A minibinder against a Cytophagales response regulator

The target was a response regulator from a Cytophagales two-component system, or possibly one domain of it. Its site combined largely hydrophobic faces of helices and strands with loops carrying polar and charged side chains.

Target sequence: MIAPFQTRFIHILLADDDEDDRFLIKEAFQRQFTNCQVSTVDNGEELLDFLNDYDQEEAFNRQLPDLILLDLNMPRLDGRNALKLIKQNPAWRHIPIIIMTTSDASPDIELSYLNGANSFITKPATFQQLTHVASVIGQYWFDVVTTCNHTVEK

Starting sequence of the 91-residue binder: SDDDRLEAEILKIIFVLALAWLISELRGAKSEEDLEEVREEAKEFFEYFFDKAEELKDPEFAEEFKDFIKIQKKNFKEALEFFRERLKKKQ

This is the structural model for those sequences.
Amino acid sequence: MIAPFQTRFIHILLADDDEDDRFLIKEAFQRQFTNCQVSTVDNGEELLDFLNDYDQEEAFNRQLPDLILLDLNMPRLDGRNALKLIKQNPAWRHIPIIIMTTSDASPDIELSYLNGANSFITKPATFQQLTHVASVIGQYWFDVVTTCNHTVEK
Amino acid sequence: SDDDRLEAEILKIIFVLALAWLISELRGAKSEEDLEEVREEAKEFFEYFFDKAEELKDPEFAEEFKDFIKIQKKNFKEALEFFRERLKKKQ
């Protein structure tokens, strides 16, 4: 028997330079998904280093992420440039990227999708709003996992 | 309406999370048989979300999401070939 989606492990990489945002976003996802490992980096250079370490044979048990949560406003290499570089690399461009940022500017949204972002989320203003969004996503996620896996009795 | 846009955006996020799970299955595949199982699951996955996009009340959002699904399906096929090549290299 093939196990349902909900038993599979997902590796999320969160790139965000704000320590509080990293903590809160990690908490919101871990409350909704028990099969989730969240790794964090503080800037675009560390994000690319993380991905490059996986490509080397000495990845030191690092797991290439299945999903990247990417802030646009980061030091050194910002998220806009990191997005381009990831989506231009044949080894990485398949990794889905959700932009999670304080920006709601139309050019940022449009350029993110043009450069290959899979989704764009303006960060909620309060932790209560963030946990509500995560709860709604978690409920729909469970429905999708149940429906898309034909090996699960309903 | 604002409710219709929110519905479409939530569905896109759920699609992306489920796509991430499919990619984790590709990454964990150890044989051509594993890859074929993931390919068949992906076929049902993309059909499911294409049908959901058609059910959206706002036709502009429905068309946008259908186009988005088509792009992700193309990217998934490229990822499948990438992981198939990696299996051949290990053999």

At the start, binder helix 1 lay across target residues including Pro96, Ile98, Ile137, Tyr140 and Trp141, ending near the target's Arg8 and Asp66. Helix 2 met target Val144, Thr147 and Cys148, while helix 3 ran past the target loops bearing Arg93, His94 and Asn118. Each mutant was made from the best design so far, the incumbent, and compared with it. All structures and outcomes here were computer predictions, and none was measured.

The first mutant changed phenylalanine 83 to tyrosine in helix 3, where the old ring had no lasting contact with the target. It was predicted to outbind the starting design and became the incumbent. Tyr83 grazed target Leu64, and binder Phe45 gained contact with target Val144 and Cys148, although helix 1 lost some packing. The hydroxyl may have suited the edge of the interface, but so light a touch hardly explained the gain.

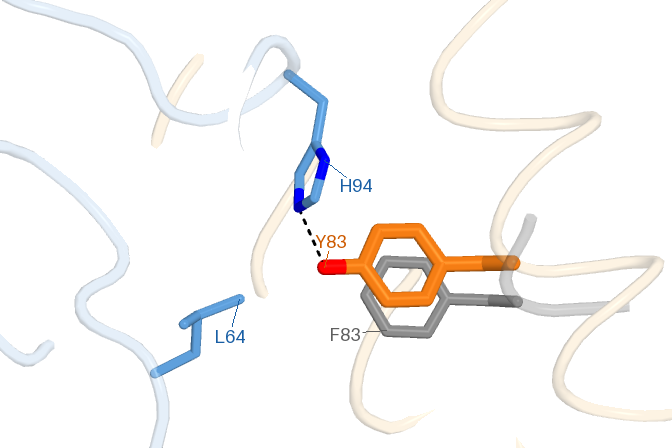
Phenylalanine 83 to tyrosine, with the old side chain in gray, the new one in orange, and target Leu64 and His94 in blue. Dashes in these pictures mark polar contacts in a single prediction; only those that persist from model to model count as bonds in the text.

Arginine 27 to glutamine altered a helix 1 residue that rested on target Leu64 and formed a salt bridge with Asp66, close to the target's like-charged Arg8. Predicted affinity decreased. Gln27 hydrogen-bonded to Asp66, which suggested that the salt bridge was worth more than any relief from repulsion.

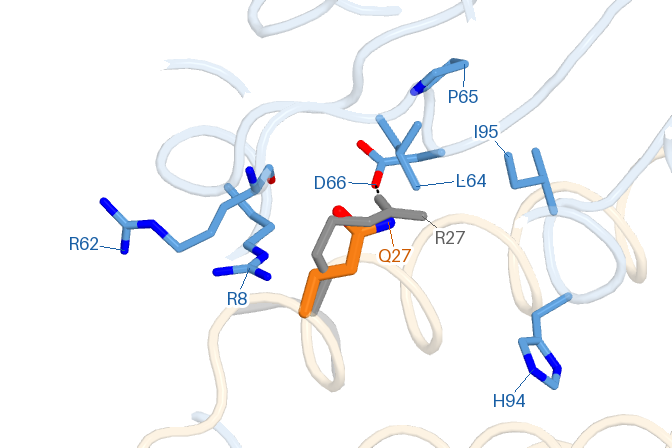
Arginine 27 to glutamine, near target Arg8, Leu64 and Asp66.

Leucine 19 to isoleucine reshaped a helix 1 side chain lying against target Pro96. The model indicated impaired binding. Ile19 still met Pro96, but binder Glu78 lost its salt bridge to target Arg93. Branching nearer the backbone may have shifted how the helices sat.

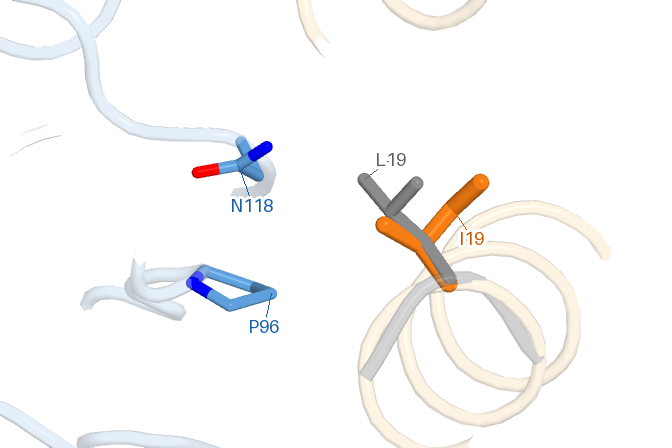
Leucine 19 to isoleucine, beside target Pro96 and Asn118.

Next door, alanine 20 to serine added a hydroxyl to a residue touching target Leu67. In predicted binding, this mutant stood below the incumbent. Ser20 lay against target Asp66 and Pro96 instead, with no hydrogen bond to the target, so the cost probably came from burying a polar group.

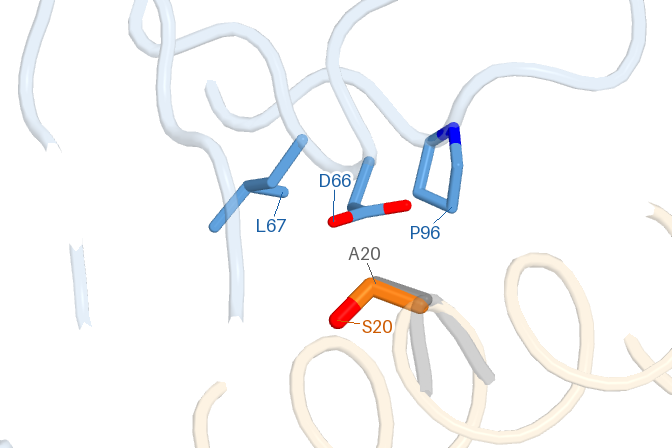
Alanine 20 to serine, among target Asp66, Leu67 and Pro96.

Phenylalanine 68 to leucine replaced a helix 3 ring that leaned on target Asn118. The computed effect was a reduction in binding. Leu68 only brushed target Tyr113 and Asn118, and binder Phe45 came away from target Val144 and Cys148. The smaller side chain seemed to fill the space less well.

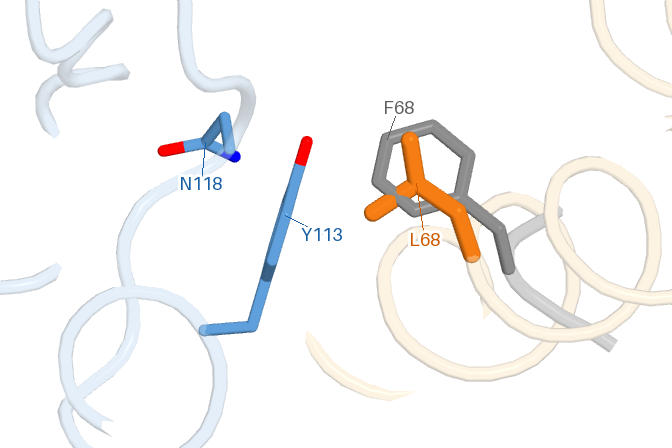
Phenylalanine 68 to leucine, with target Tyr113 and Asn118.

Phenylalanine 82 to alanine changed a helix 3 residue packed against target Ala91 and His94. This binder was predicted to underperform the incumbent by a wide margin. It could not be placed reliably on the target, so its contacts were unknown. A methyl group presumably could not cover that loop as the ring had.

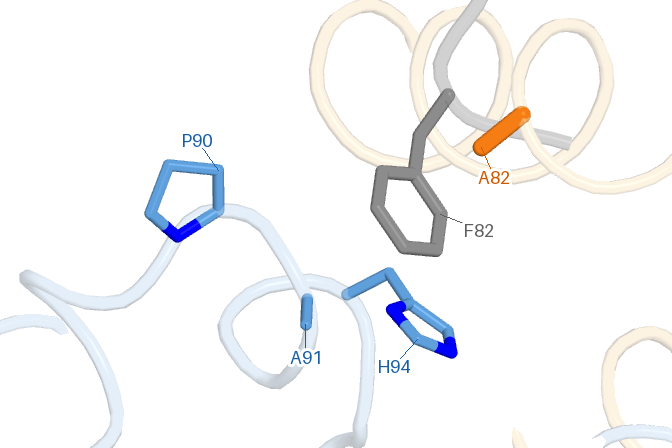
Phenylalanine 82 to alanine, by target Pro90, Ala91 and His94.

Glutamine 72 to asparagine shortened a helix 3 side chain that hydrogen-bonded to target Asn118. Modelled affinity fell. Asn72 kept the bond and packed against Asn118, while binder Phe68 reached target Tyr113 and binder Ser24 left target Asp66. Holding the bond with a shorter arm may have pulled the binder out of position.

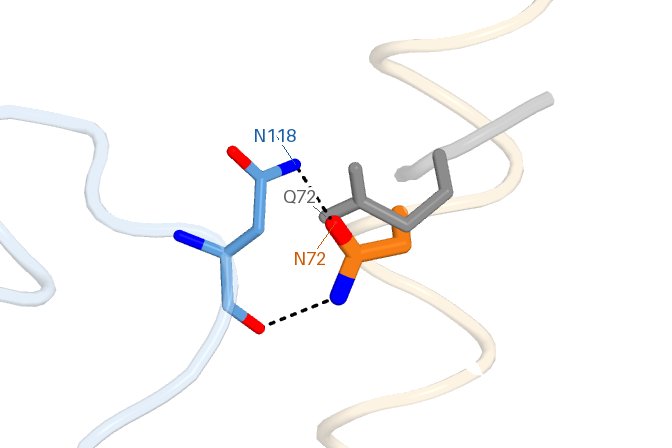
Glutamine 72 to asparagine, facing target Asn118.

Tyrosine 83 to leucine put an aliphatic side chain where the ring had grazed target Leu64. The model indicated greatly impaired binding. No dependable bound arrangement emerged. Since the tyrosine touched so little of the target, its ring may have mattered to the binder's own shape.

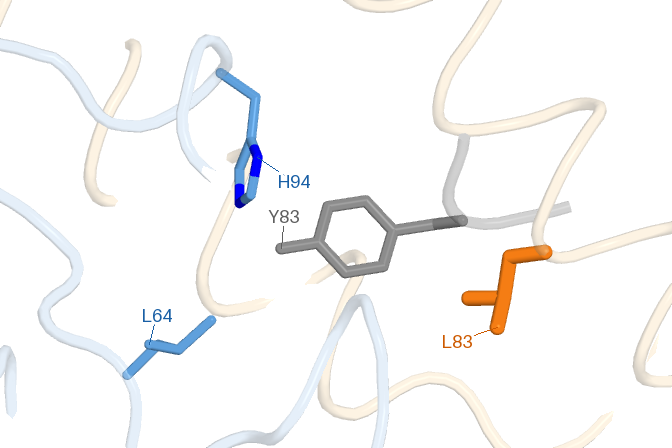
Tyrosine 83 to leucine, near target Leu64 and His94.

Tyrosine 83 to histidine placed a smaller, more polar ring at the same spot by target Leu64. Its predicted standing was far below the incumbent's. His83 made no stable target contact and binder Glu78 lost its bridge to target Arg93, despite added helix 1 packing on target Asp66 and Leu67. The position appeared to prefer a six-membered aromatic ring, ideally with a hydroxyl.

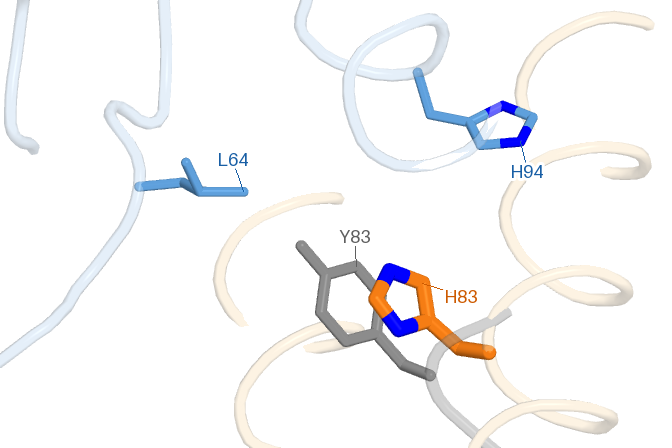
Tyrosine 83 to histidine, near target Leu64 and His94.

Alanine 79 to glutamate introduced a charge where helix 3 touched target His94. The computed effect was a large reduction in binding. The mutant's placement was uncertain, but the close approach to His94 probably left no room for a long, charged side chain.

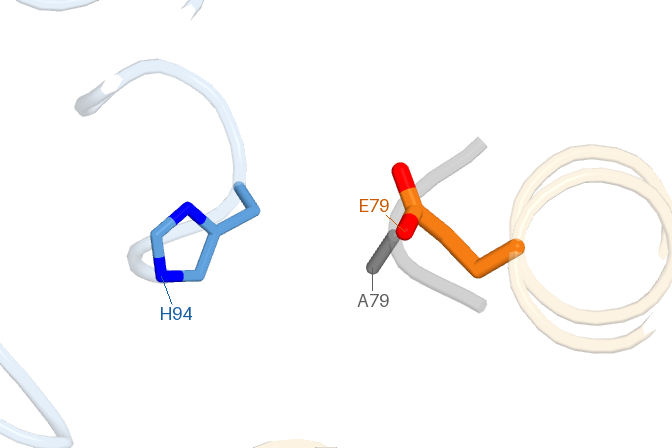
Alanine 79 to glutamate, opposite target His94.

Tryptophan 21 to methionine exchanged a helix 1 residue packed against target Arg8 and Trp141. This binder was predicted to outbind the incumbent by a wide margin and replaced it, carrying Tyr83 forward. Met21 nestled against the target's Phe5, Ile10 and Trp141. Nearby, binder Leu22 reached target Phe5, binder Ser24 hydrogen-bonded to target Asp66, and binder Glu25 packed against target Arg8. Flexible methionine likely fitted this hydrophobic patch better than the bulky indole, letting its neighbors settle in.

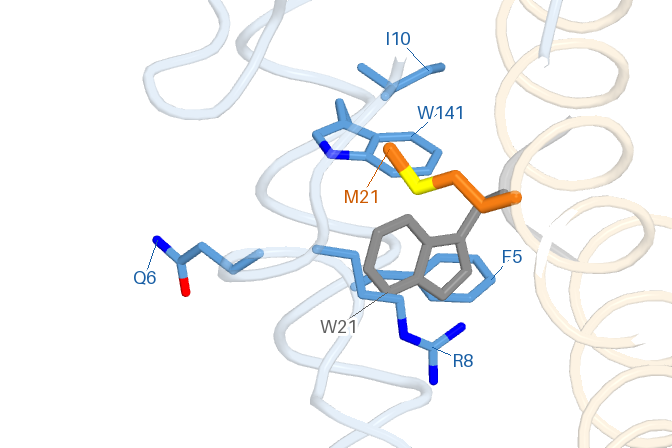
Tryptophan 21 to methionine, among target Phe5, Arg8, Ile10 and Trp141.

Glutamate 25 to aspartate shortened a helix 1 residue that touched target Ile2 and Arg8 and formed a salt bridge with the latter. Predicted affinity was roughly maintained, and the incumbent stayed. Asp25 gave up the packing but kept the bridge, suggesting that charge mattered more here than length.

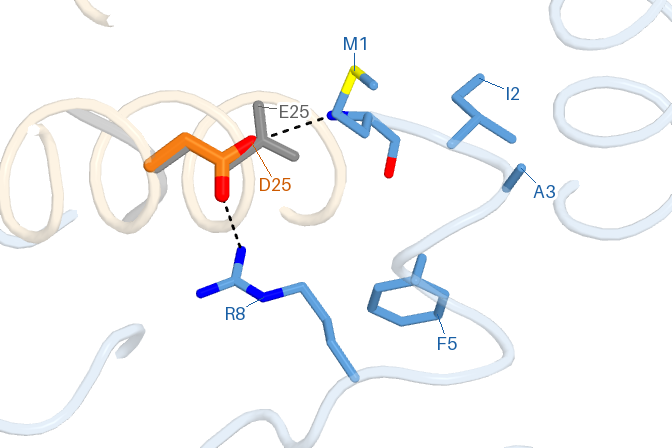
Glutamate 25 to aspartate, with target Ile2, Phe5 and Arg8.

Glutamine 72 to asparagine was then tried alongside Met21, where the glutamine both hydrogen-bonded to and rested on target Asn118. The model indicated severely impaired binding. Asn72 retained only the bond, and binder Ala20 lost target Pro96, although some packing appeared elsewhere. In both backgrounds, glutamine's reach seemed to set a better spacing.

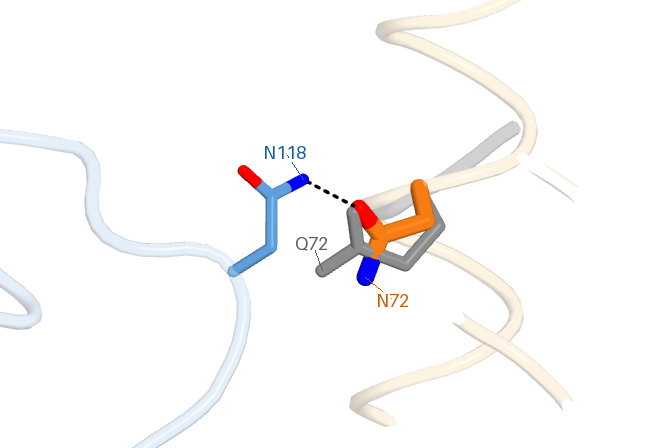
Glutamine 72 to asparagine, beside target Asn118.

Phenylalanine 68 to valine changed a helix 3 ring that by now only skimmed target Asn118. The swap ranked far beneath the incumbent in predicted binding and yielded no trustworthy complex. Together with the leucine result, this implied a need for aromatic bulk, perhaps partly to support the binder's fold.

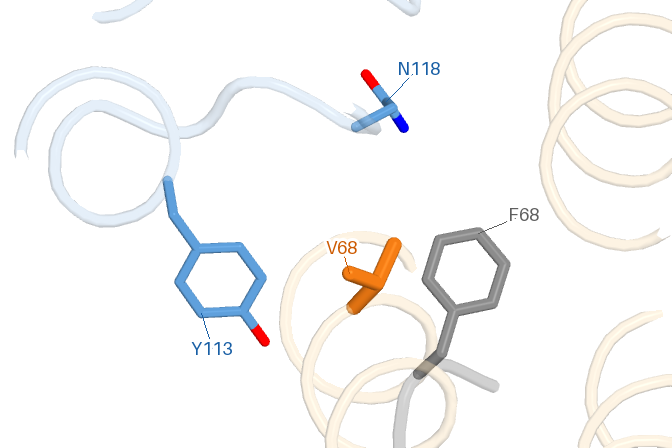
Phenylalanine 68 to valine, with target Tyr113 and Asn118.

Glutamate 9 to glutamine neutralized a helix 1 residue with no persistent target contact. The computed effect on binding was a steep reduction. The binder's position became uncertain, and the contacts offered no explanation. Longer-range electrostatics or helix stability may have been involved.

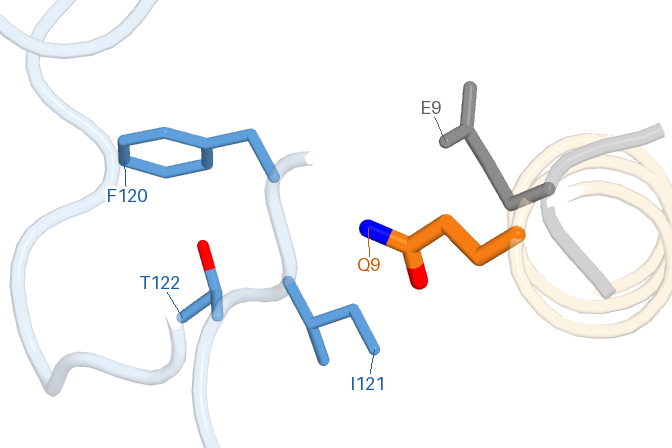
Glutamate 9 to glutamine, near target Phe120, Ile121 and Thr122.

Arginine 86 to leucine altered a residue late in helix 3 that lay against target Phe60. This binder was expected to underperform the incumbent badly. Leu86 still touched Phe60, but amid gains elsewhere, binder Ala20 and Leu22 lost target Pro96 and Phe5, respectively. Arginine's length or positive charge may have suited the aromatic ring better.

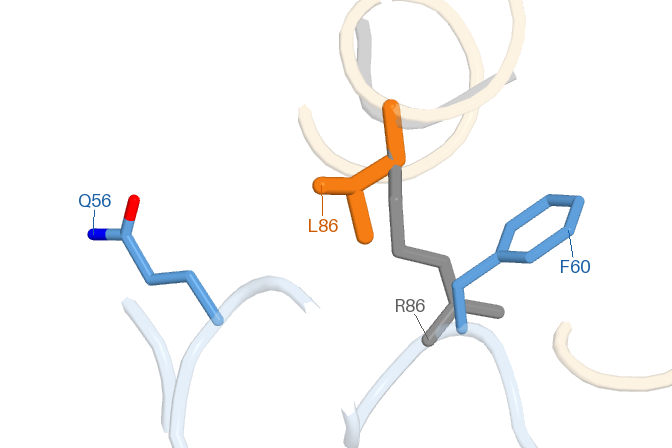
Arginine 86 to leucine, by target Gln56 and Phe60, with the old binder overlaid on the new pose.

Glutamate 25 to arginine reversed the charge of the helix 1 residue that paired with target Arg8 and touched target Ile2. Predicted affinity decreased. Arg25 lay against Arg8 without the salt bridge or the Ile2 contact. Since aspartate had been tolerated, the charge reversal was the likely cause.

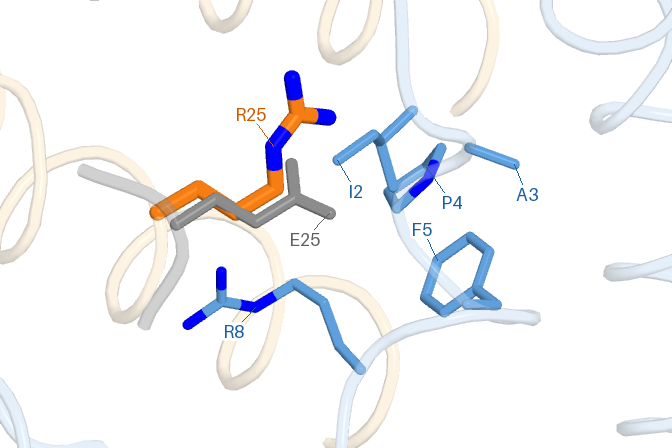
Glutamate 25 to arginine, with target Ile2, Phe5 and Arg8.

Asparagine 75 to serine changed a helix 3 residue in faint contact with target Asn118. The model indicated sharply impaired binding and gave no reliable placement. The amide may have helped position the helix by that loop, though the light contact did not account for so large a loss.

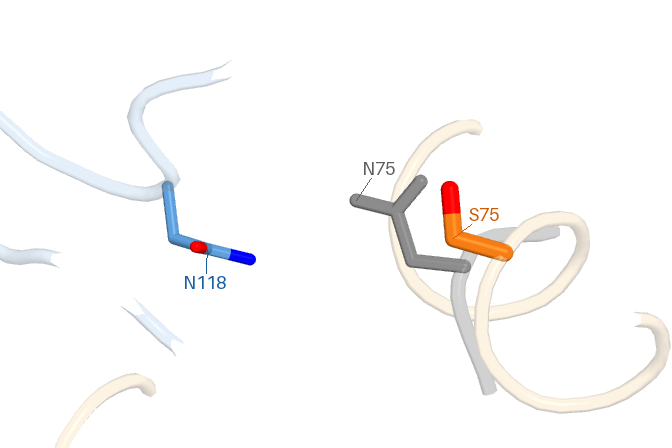
Asparagine 75 to serine, near target Asn118, with the mutant overlaid on the earlier design's pose.

The best design carried two swaps, phenylalanine 83 to tyrosine and tryptophan 21 to methionine. Its interface was modelled with confidence, and it was predicted to bind far better than the start.

Final sequence: SDDDRLEAEILKIIFVLALAMLISELRGAKSEEDLEEVREEAKEFFEYFFDKAEELKDPEFAEEFKDFIKIQKKNFKEALEFYRERLKKKQ

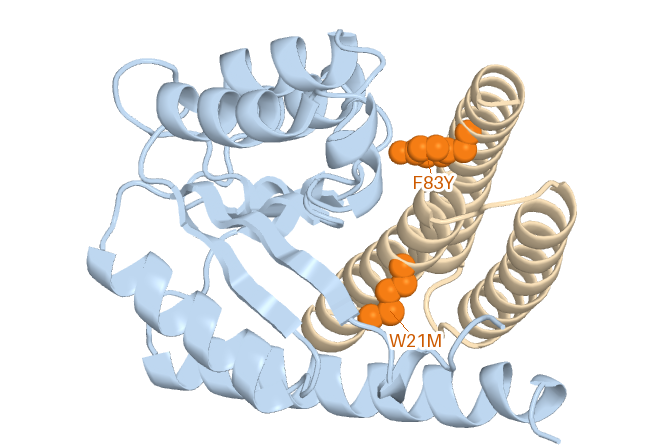
The final complex, with the target in pale blue, the binder in pale orange, and the changed side chains, Met21 and Tyr83, as orange spheres.

Overall, the predictions favored a hydrophobic helix 1 face, with binder Ile13, Ile14, Val16 and Leu17 covering target Ile98, Ile121, Ile137, Tyr140 and Trp141, backed by helix 2 aromatics around target Val144. Those positions were not varied. Among the helix 1 positions that were, the predictions preferred leucine at 19, alanine at 20 and flexible methionine at 21, with an acid at 25 for target Arg8 and arginine at 27 for target Asp66.

On helix 3, they favored phenylalanine at 68 and glutamine at 72 beside target Asn118, small alanine at 79 and phenylalanine at 82 against target His94, tyrosine at 83, and arginine at 86 on target Phe60. They disfavored shrinking that helix's aromatics or amides, making the alanines polar, and breaking the salt bridges. Binder Glu9, Asn75 and Tyr83 also suggested that a residue with little or no target contact should not be assumed free to change.